Q: The target is a Bacillales peptidase S24/S26A/S26B/S26C domain-containing protein: MKKVFLAGDAYSSRFFDLSLDDEELSLMPWIAAASYHVARFALLMQDDGLAGLGISSGDALLISDFSMEPITGRPVLVRQEGQYIVRIAKDVNPVECVFTCTNDLPPLILPSENIRITGVVSGIISEPAIHRGIDRQ

The starting minibinder is: MSEEEKAEKNLIWFYQIFGLFAAEKLLDHIIDIGVKDEEEKKKAKEKLEEIKKKKPKQKEALASFVKELFEKYKEELKEKLSPELWNALTYN

Co-folded model of the target and the binder:
Amino acid sequence: MKKVFLAGDAYSSRFFDLSLDDEELSLMPWIAAASYHVARFALLMQDDGLAGLGISSGDALLISDFSMEPITGRPVLVRQEGQYIVRIAKDVNPVECVFTCTNDLPPLILPSENIRITGVVSGIISEPAIHRGIDRQ
Amino acid sequence: MSEEEKAEKNLIWFYQIFGLFAAEKLLDHIIDIGVKDEEEKKKAKEKLEEIKKKKPKQKEALASFVKELFEKYKEELKEKLSPELWNALTYN
């Protein structure tokens, strides 16, 4: 088992703020994950926009770096203008990228030059046991 | 545009979307699956390591290198790259 820090809350319905500073992360709450998970950090899912993939609000999303495995159909962490959103990668090409939910929210269509795909959801932990972080005084 | 020229262009985009580390991993993967001869694979891996050391213009060097690998090993790459990666690198 290894520690995976919860970097914050994730949404599929709106962009959100996230800080990935290593020092700040080391003070955050954390979850235990099996050692075979490749994860930089985790996010706590806050809505049901990915429920069709078995992801419920309150689940932890394990976020990893790019791998050679296909990303189409997988949830990804998208960055635009310093903010983030978690959505399913539907079409990723040099002109524009299409990101979807499993509910009736409209597709998010973004020019490729304006975004980054900063991570891939590589695992999901349902009802995670969350361990307390370090309080700052 | 030839598939080799498309790969050069599309690696620049790939780098922009996914970042430097992802682009380096893609090149390493391309060498692993595309270069059958062990001595040529070793030379290609050494060239990749030299490119990683050249901080200025690293992106352009990776793009030029993927074009070279496509020129030499296109048929093996077409066979062995995942459809998603092939389509990304050969996107019009």

How does it sit?

A: The binder's first helix lays Trp13 against target Val92, Asn93 and Pro94, Ile17 against target Ile117, and Phe14 and Phe18 against target Phe66. Its second helix covers target Phe66 and Met68, while Glu84 in the fifth helix holds the loop just beyond them. All structures here are computed, and every verdict on binding comes from a prediction of the interface, not a measurement.

Q: What does Q16N do in the first helix?

A: Gln16 hydrogen-bonds to the target backbone at Ser112 and Ile115. The substitution is predicted to be beneficial and joins the parent sequence, the running best on which each design builds. Asn16 only grazes the target, but Trp13 gains a hydrogen bond to target Ser112 and Ile17 meets target Arg116, so the neighbours may settle better.

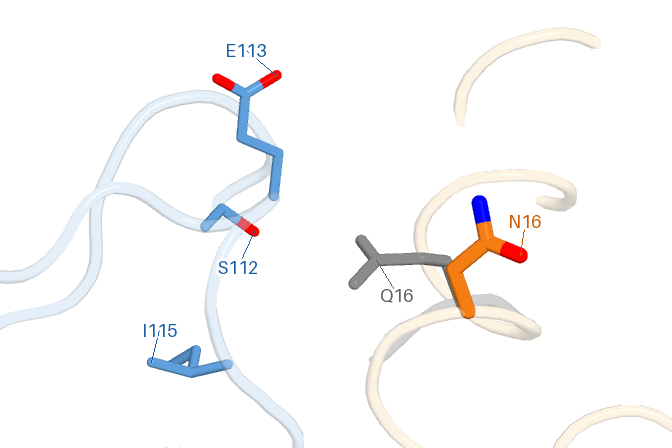
Q16N near target Ser112, Glu113 and Ile115, with the old side chain gray, the new one orange and target residues blue. Only one of the repeated predictions is pictured each time, with dashes for its possible hydrogen bonds; the text goes by what most predictions agree on, which may be fewer bonds.

Q: And A22T with K25I, in the second helix?

A: Ala22 rests on target Phe66, whose backbone hydrogen-bonds with binder Lys25. This design ranks far worse, with no reliable placement on the target. Two beta-branched residues may strain the helix, though neither can be blamed individually.

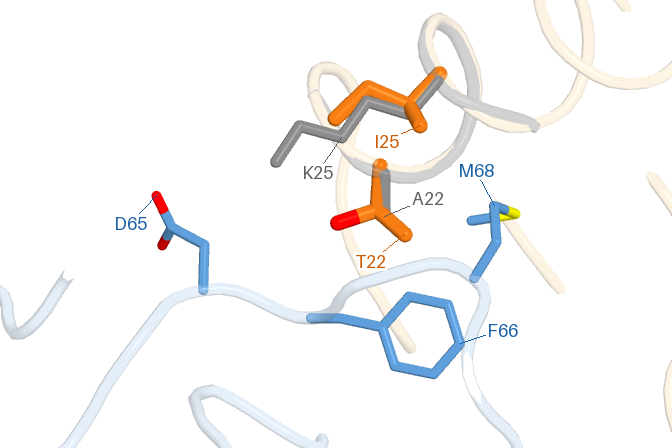
K25I and A22T beside target Asp65, Phe66 and Met68.

Q: What about F21E with A88M?

A: Phe21, in the second helix, has no lasting target contact, and Ala88, in the fifth, brushes target Pro94. Predicted binding is improved, and both enter the parent sequence. Met88 reaches target Val92 and binder Leu85 settles onto target Phe66 and Met68. That added hydrophobic packing may outweigh Glu21 lying near the like-charged target Asp65 and binder Lys25 losing its hydrogen bond.

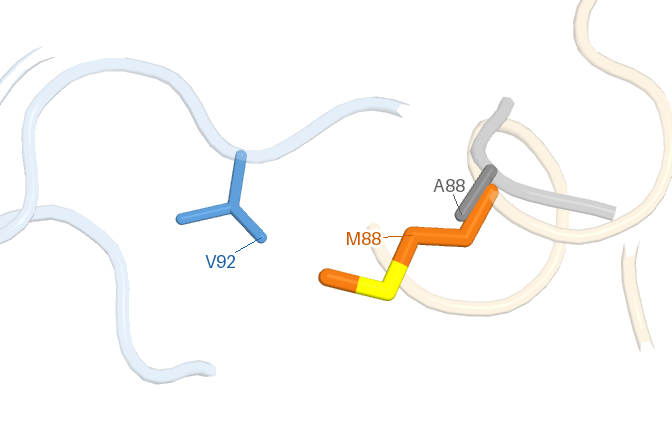
A88M beside target Val92.

Q: How does F18E with S82L fare?

A: Phe18 nestles among target Phe66, Ile71 and Ile117, while Ser82, in a binder loop, skims target Met68. The pair is predicted to be very harmful, and no dependable pose emerges. Burying a charge among hydrophobic residues is a plausible cause.

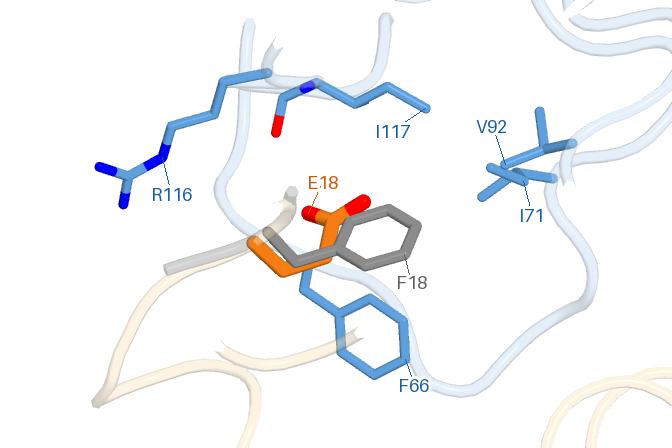
F18E among target Phe66, Ile71, Val92 and Ile117.

Q: And W13I with A22W?

A: Trp13 covers target Val92 through Pro94 and bonds to target Ser112; Ala22 touches target Phe66. Predicted binding is essentially unchanged, so the parent sequence stays. Ile13 keeps only target Pro94, Trp22 spans target Phe66 and Met68, and binder Phe14 shifts from target Phe66 to Asn93 and Pro94. Gains may offset losses.

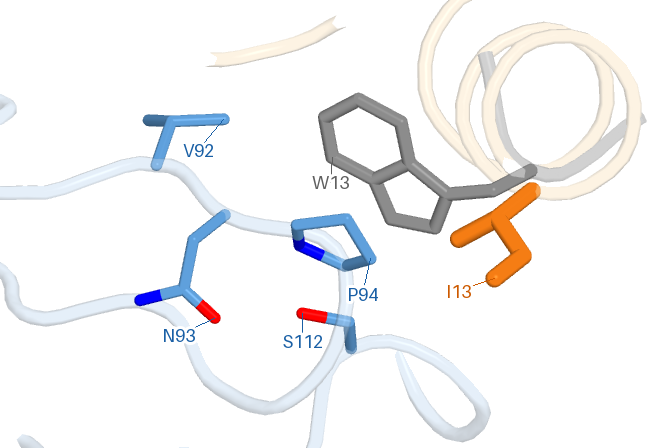
W13I near target Val92, Asn93, Pro94 and Ser112.

Q: What happens with W13F and F18P?

A: Trp13 lies on the target's Pro94 patch, and Phe18 on its Phe66 cluster. The design is predicted to bind much worse and cannot be placed with confidence. Proline removes the aromatic ring and probably distorts the helix, although W13F may contribute.

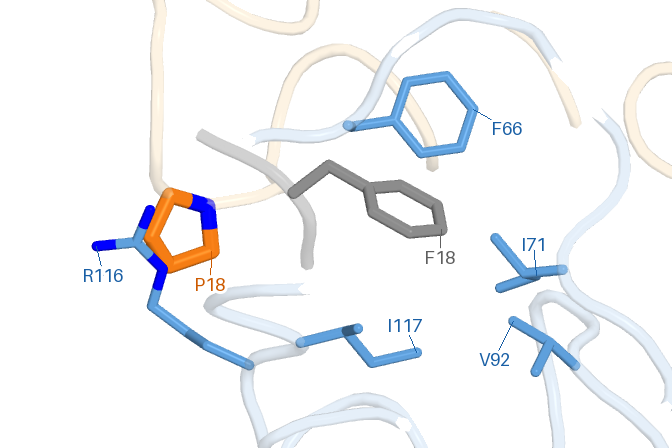
F18P, laid onto the parent's pose, near target Phe66, Ile71 and Ile117.

Q: How about I17V with H29Y?

A: Ile17 lies along target Ile115, Arg116 and Ile117, sharing a backbone hydrogen bond with the last; His29, in the second helix, touches target Met68. These are predicted to be neutral and are not kept. Val17 retains that bond and Tyr29 still meets target Met68, which may explain the tolerance.

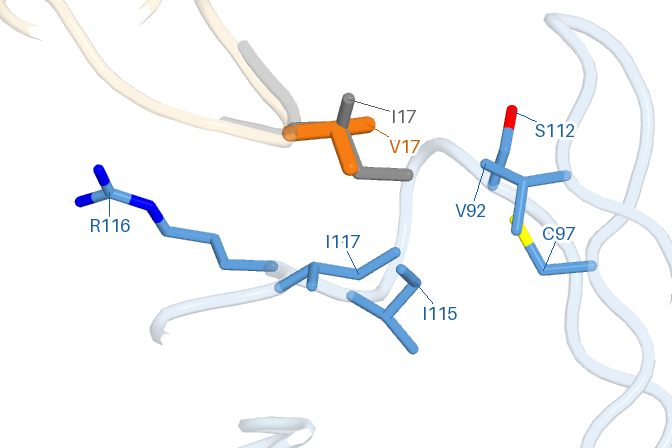
I17V beside target Ile115, Arg116 and Ile117.

Q: What does V66A do?

A: The binder's Val66, in the fourth helix, makes no consistent target contact. The substitution is predicted to be harmless but is not adopted. Ala66 also stays off the interface, presumably why little changes.

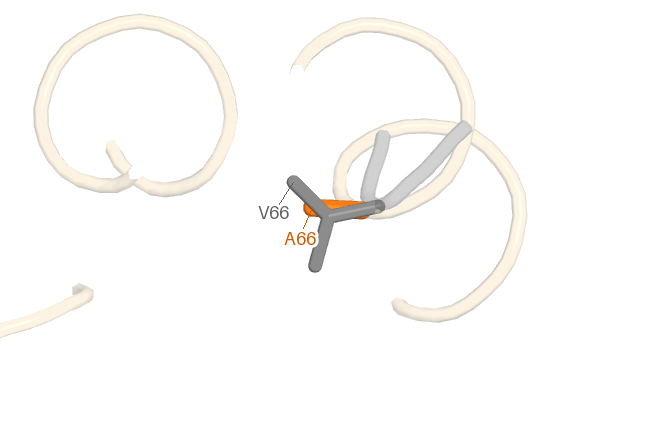
V66A, with no target residue close enough to draw.

Q: And M88E?

A: Met88 presses against target Val92. Predicted binding is reduced. Glu88 only skims target Val92 and Pro94, and binder Leu85 leaves target Phe66 and Met68. A carboxylate seems poorly suited to this nonpolar spot.

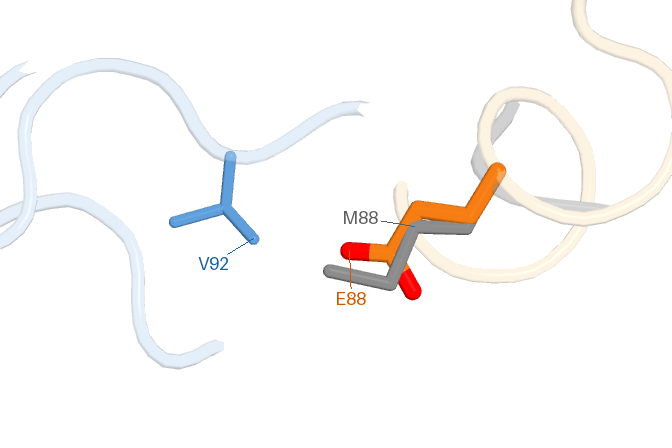
M88E next to target Val92.

Q: What of F18I with E21N?

A: Phe18 contacts target Phe66, Ile71 and Ile117, and Glu21 sits near target Asp65. The design ranks worse. Asn21 removes the like-charge pairing, but Ile18 reaches only target Phe66 and binder Leu85 loses its packing. This suggests that position 18 needs reach as well as hydrophobicity.

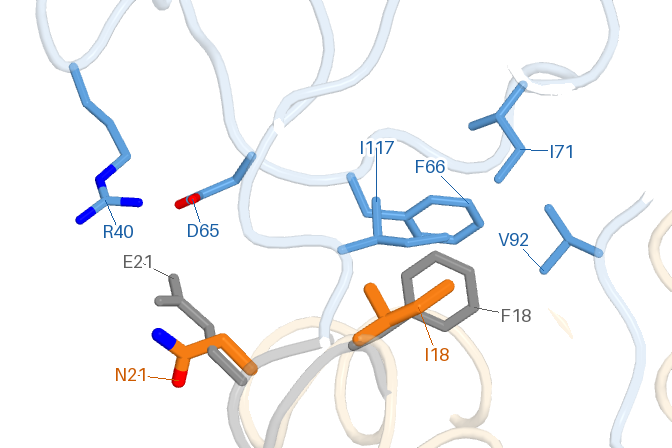
F18I and E21N near target Asp65, Phe66, Ile71 and Ile117.

Q: How do I17E and M88F fare together?

A: Ile17 lines target Ile115 through Ile117, and Met88 meets target Val92. The combination is predicted to be strongly deleterious, leaving no trustworthy pose. A charge against the target's isoleucines could be responsible, as could the rigid ring at binder position 88.

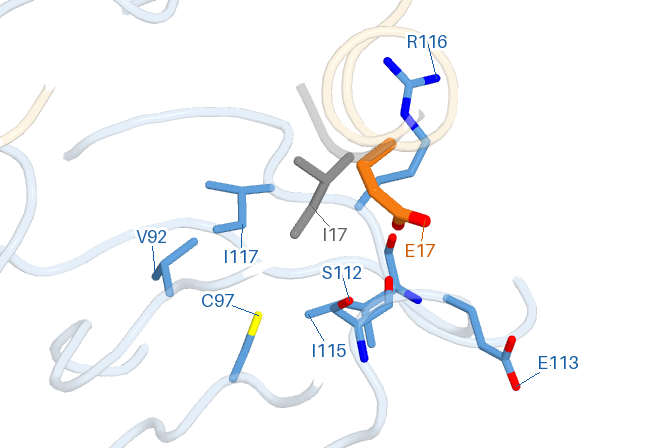
I17E, laid onto the parent's pose, near target Ile115, Arg116 and Ile117.

Q: And I17W with E84V?

A: Ile17 pairs with target Ile117. Glu84 rests on target Pro70 and hydrogen-bonds to target Thr72 and the backbone of Ile71 and Thr72. Predicted binding is greatly reduced, and the binder's placement is uncertain. Tryptophan may be too bulky, and valine's side chain cannot form those bonds.

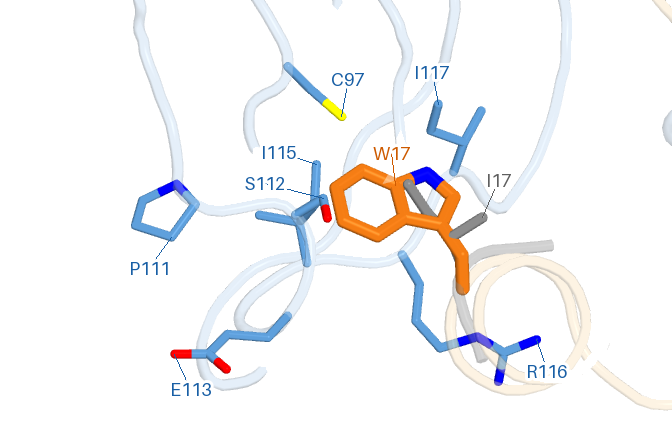
I17W, laid onto the parent's pose, near target Ser112, Ile115 and Ile117.

Q: What about N16R?

A: Asn16 lightly touches target Ile115 and Arg116. This ranks about the same, so asparagine stays. Arg16 makes a backbone hydrogen bond to target Arg116, with no evident advantage.

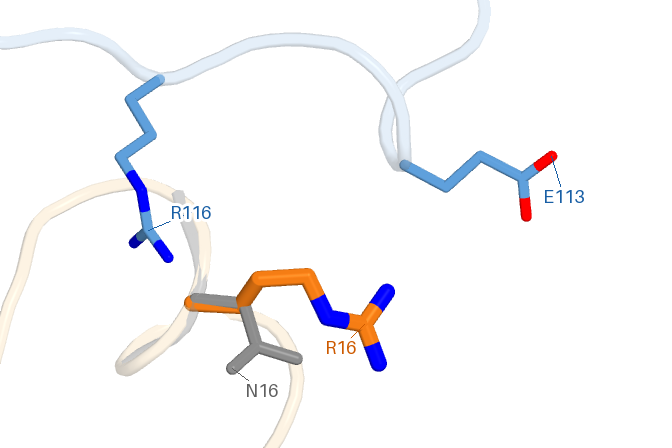
N16R beside target Glu113 and Arg116.

Q: What does M88L do?

A: Met88 sits against target Val92. With leucine, the design is predicted to bind worse. Leu88 merely brushes target Val92, Asn93 and Pro94, and binder Leu85 again loses its contacts. Methionine's longer, flexible chain probably reaches where a branched one cannot.

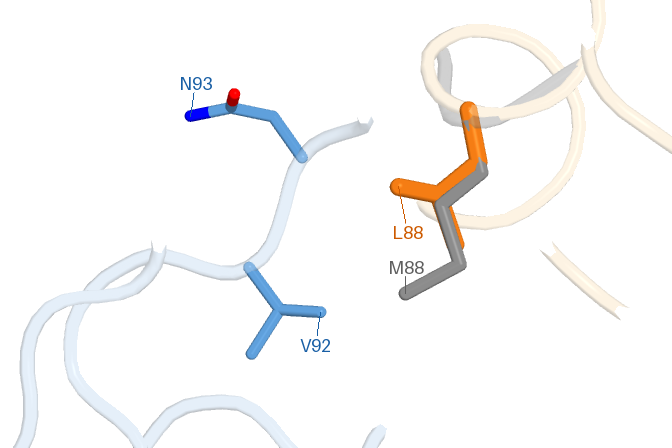
M88L near target Val92 and Asn93.

Q: And N10R, in the first helix?

A: Asn10 grazes target Pro94. The substitution is predicted to be neutral and is not carried forward. Arg10 lies more fully against that proline, but the contact may be too peripheral to matter.

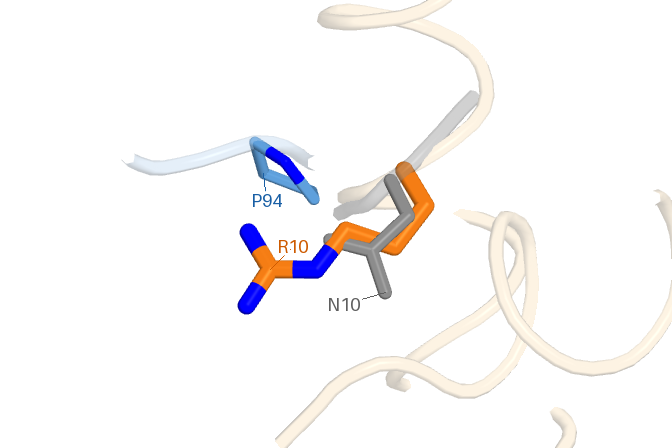
N10R beside target Pro94.

Q: How about I17V with F18Q?

A: Ile17 and Phe18 both touch target Ile117, and Phe18 also meets target Phe66 and Ile71. The design ranks far worse, without a credible pose. Since I17V is tolerated alongside H29Y, polar glutamine in the hydrophobic cluster is the likelier cause.

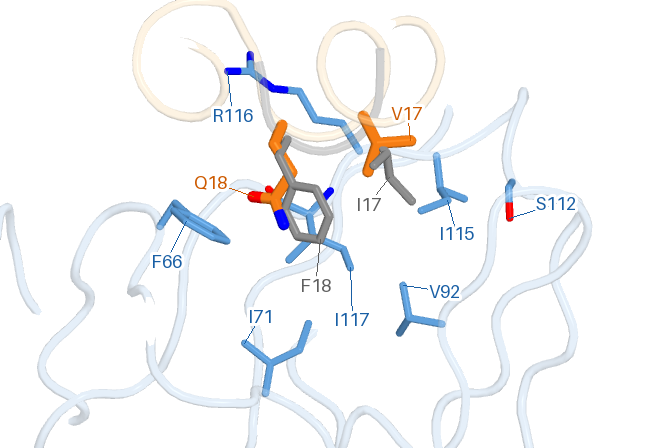
I17V and F18Q among target Phe66, Ile71, Ile115 and Ile117.

Q: And W13T with I17V?

A: Trp13 spans target Val92 through Pro94 and bonds to target Ser112, while Ile17 lines target Ile115 through Ile117. This pair is predicted to be harmful. Val17 keeps its backbone bond, but Thr13 holds only target Pro94. Lost tryptophan coverage may be the cost; the neutral design with Ile13 has Trp22 as possible compensation.

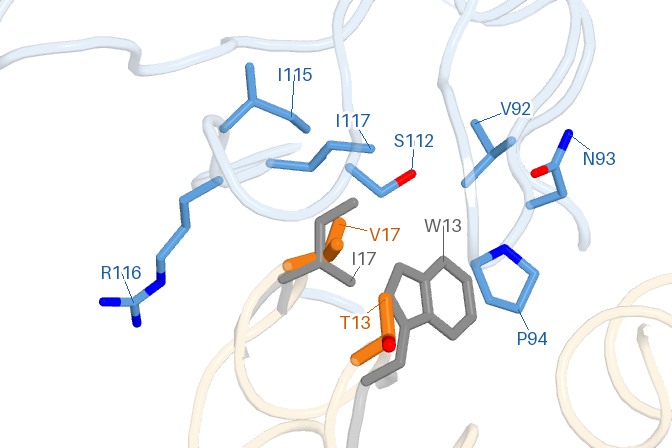
I17V and W13T near target Val92, Pro94, Ser112 and Ile117.

Q: Which design ranks best overall?

A: The one carrying Q16N, F21E and A88M, which ranks far better than the start and has a confidently predicted interface: MSEEEKAEKNLIWFYNIFGLEAAEKLLDHIIDIGVKDEEEKKKAKEKLEEIKKKKPKQKEALASFVKELFEKYKEELKEKLSPELWNMLTYN

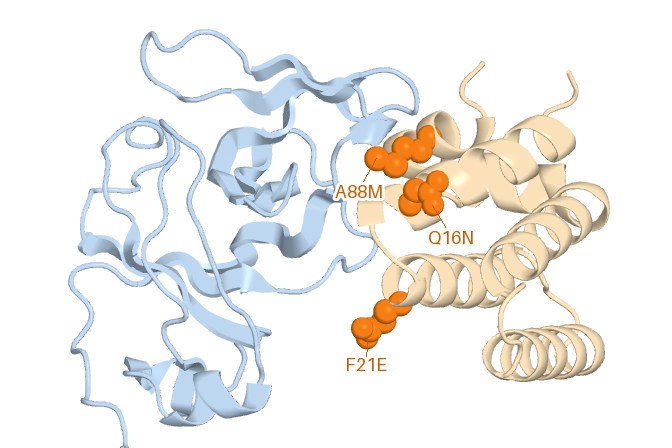
The whole final complex, with the target pale blue, the binder pale orange and side chains that differ from the start as orange spheres.

Q: What does this target want from a binder?

A: The predictions favor well-fitted hydrophobic packing, supported by hydrogen bonds to the target backbone. That means phenylalanine at binder position 18 for target Phe66, Ile71 and Ile117, isoleucine or perhaps valine at 17 alongside target Ile117, and methionine at 88 for target Val92, with binder Leu85 on target Phe66 and Met68. They also favor keeping the binder's Trp13 and Glu84, and asparagine or arginine over glutamine at 16.

They disfavor glutamate or leucine at 88. Less certainly, because the evidence comes from paired substitutions, they argue against polar residues, proline or isoleucine at 18, glutamate or tryptophan at 17, threonine at 13, and beta-branched residues at 22 and 25 together.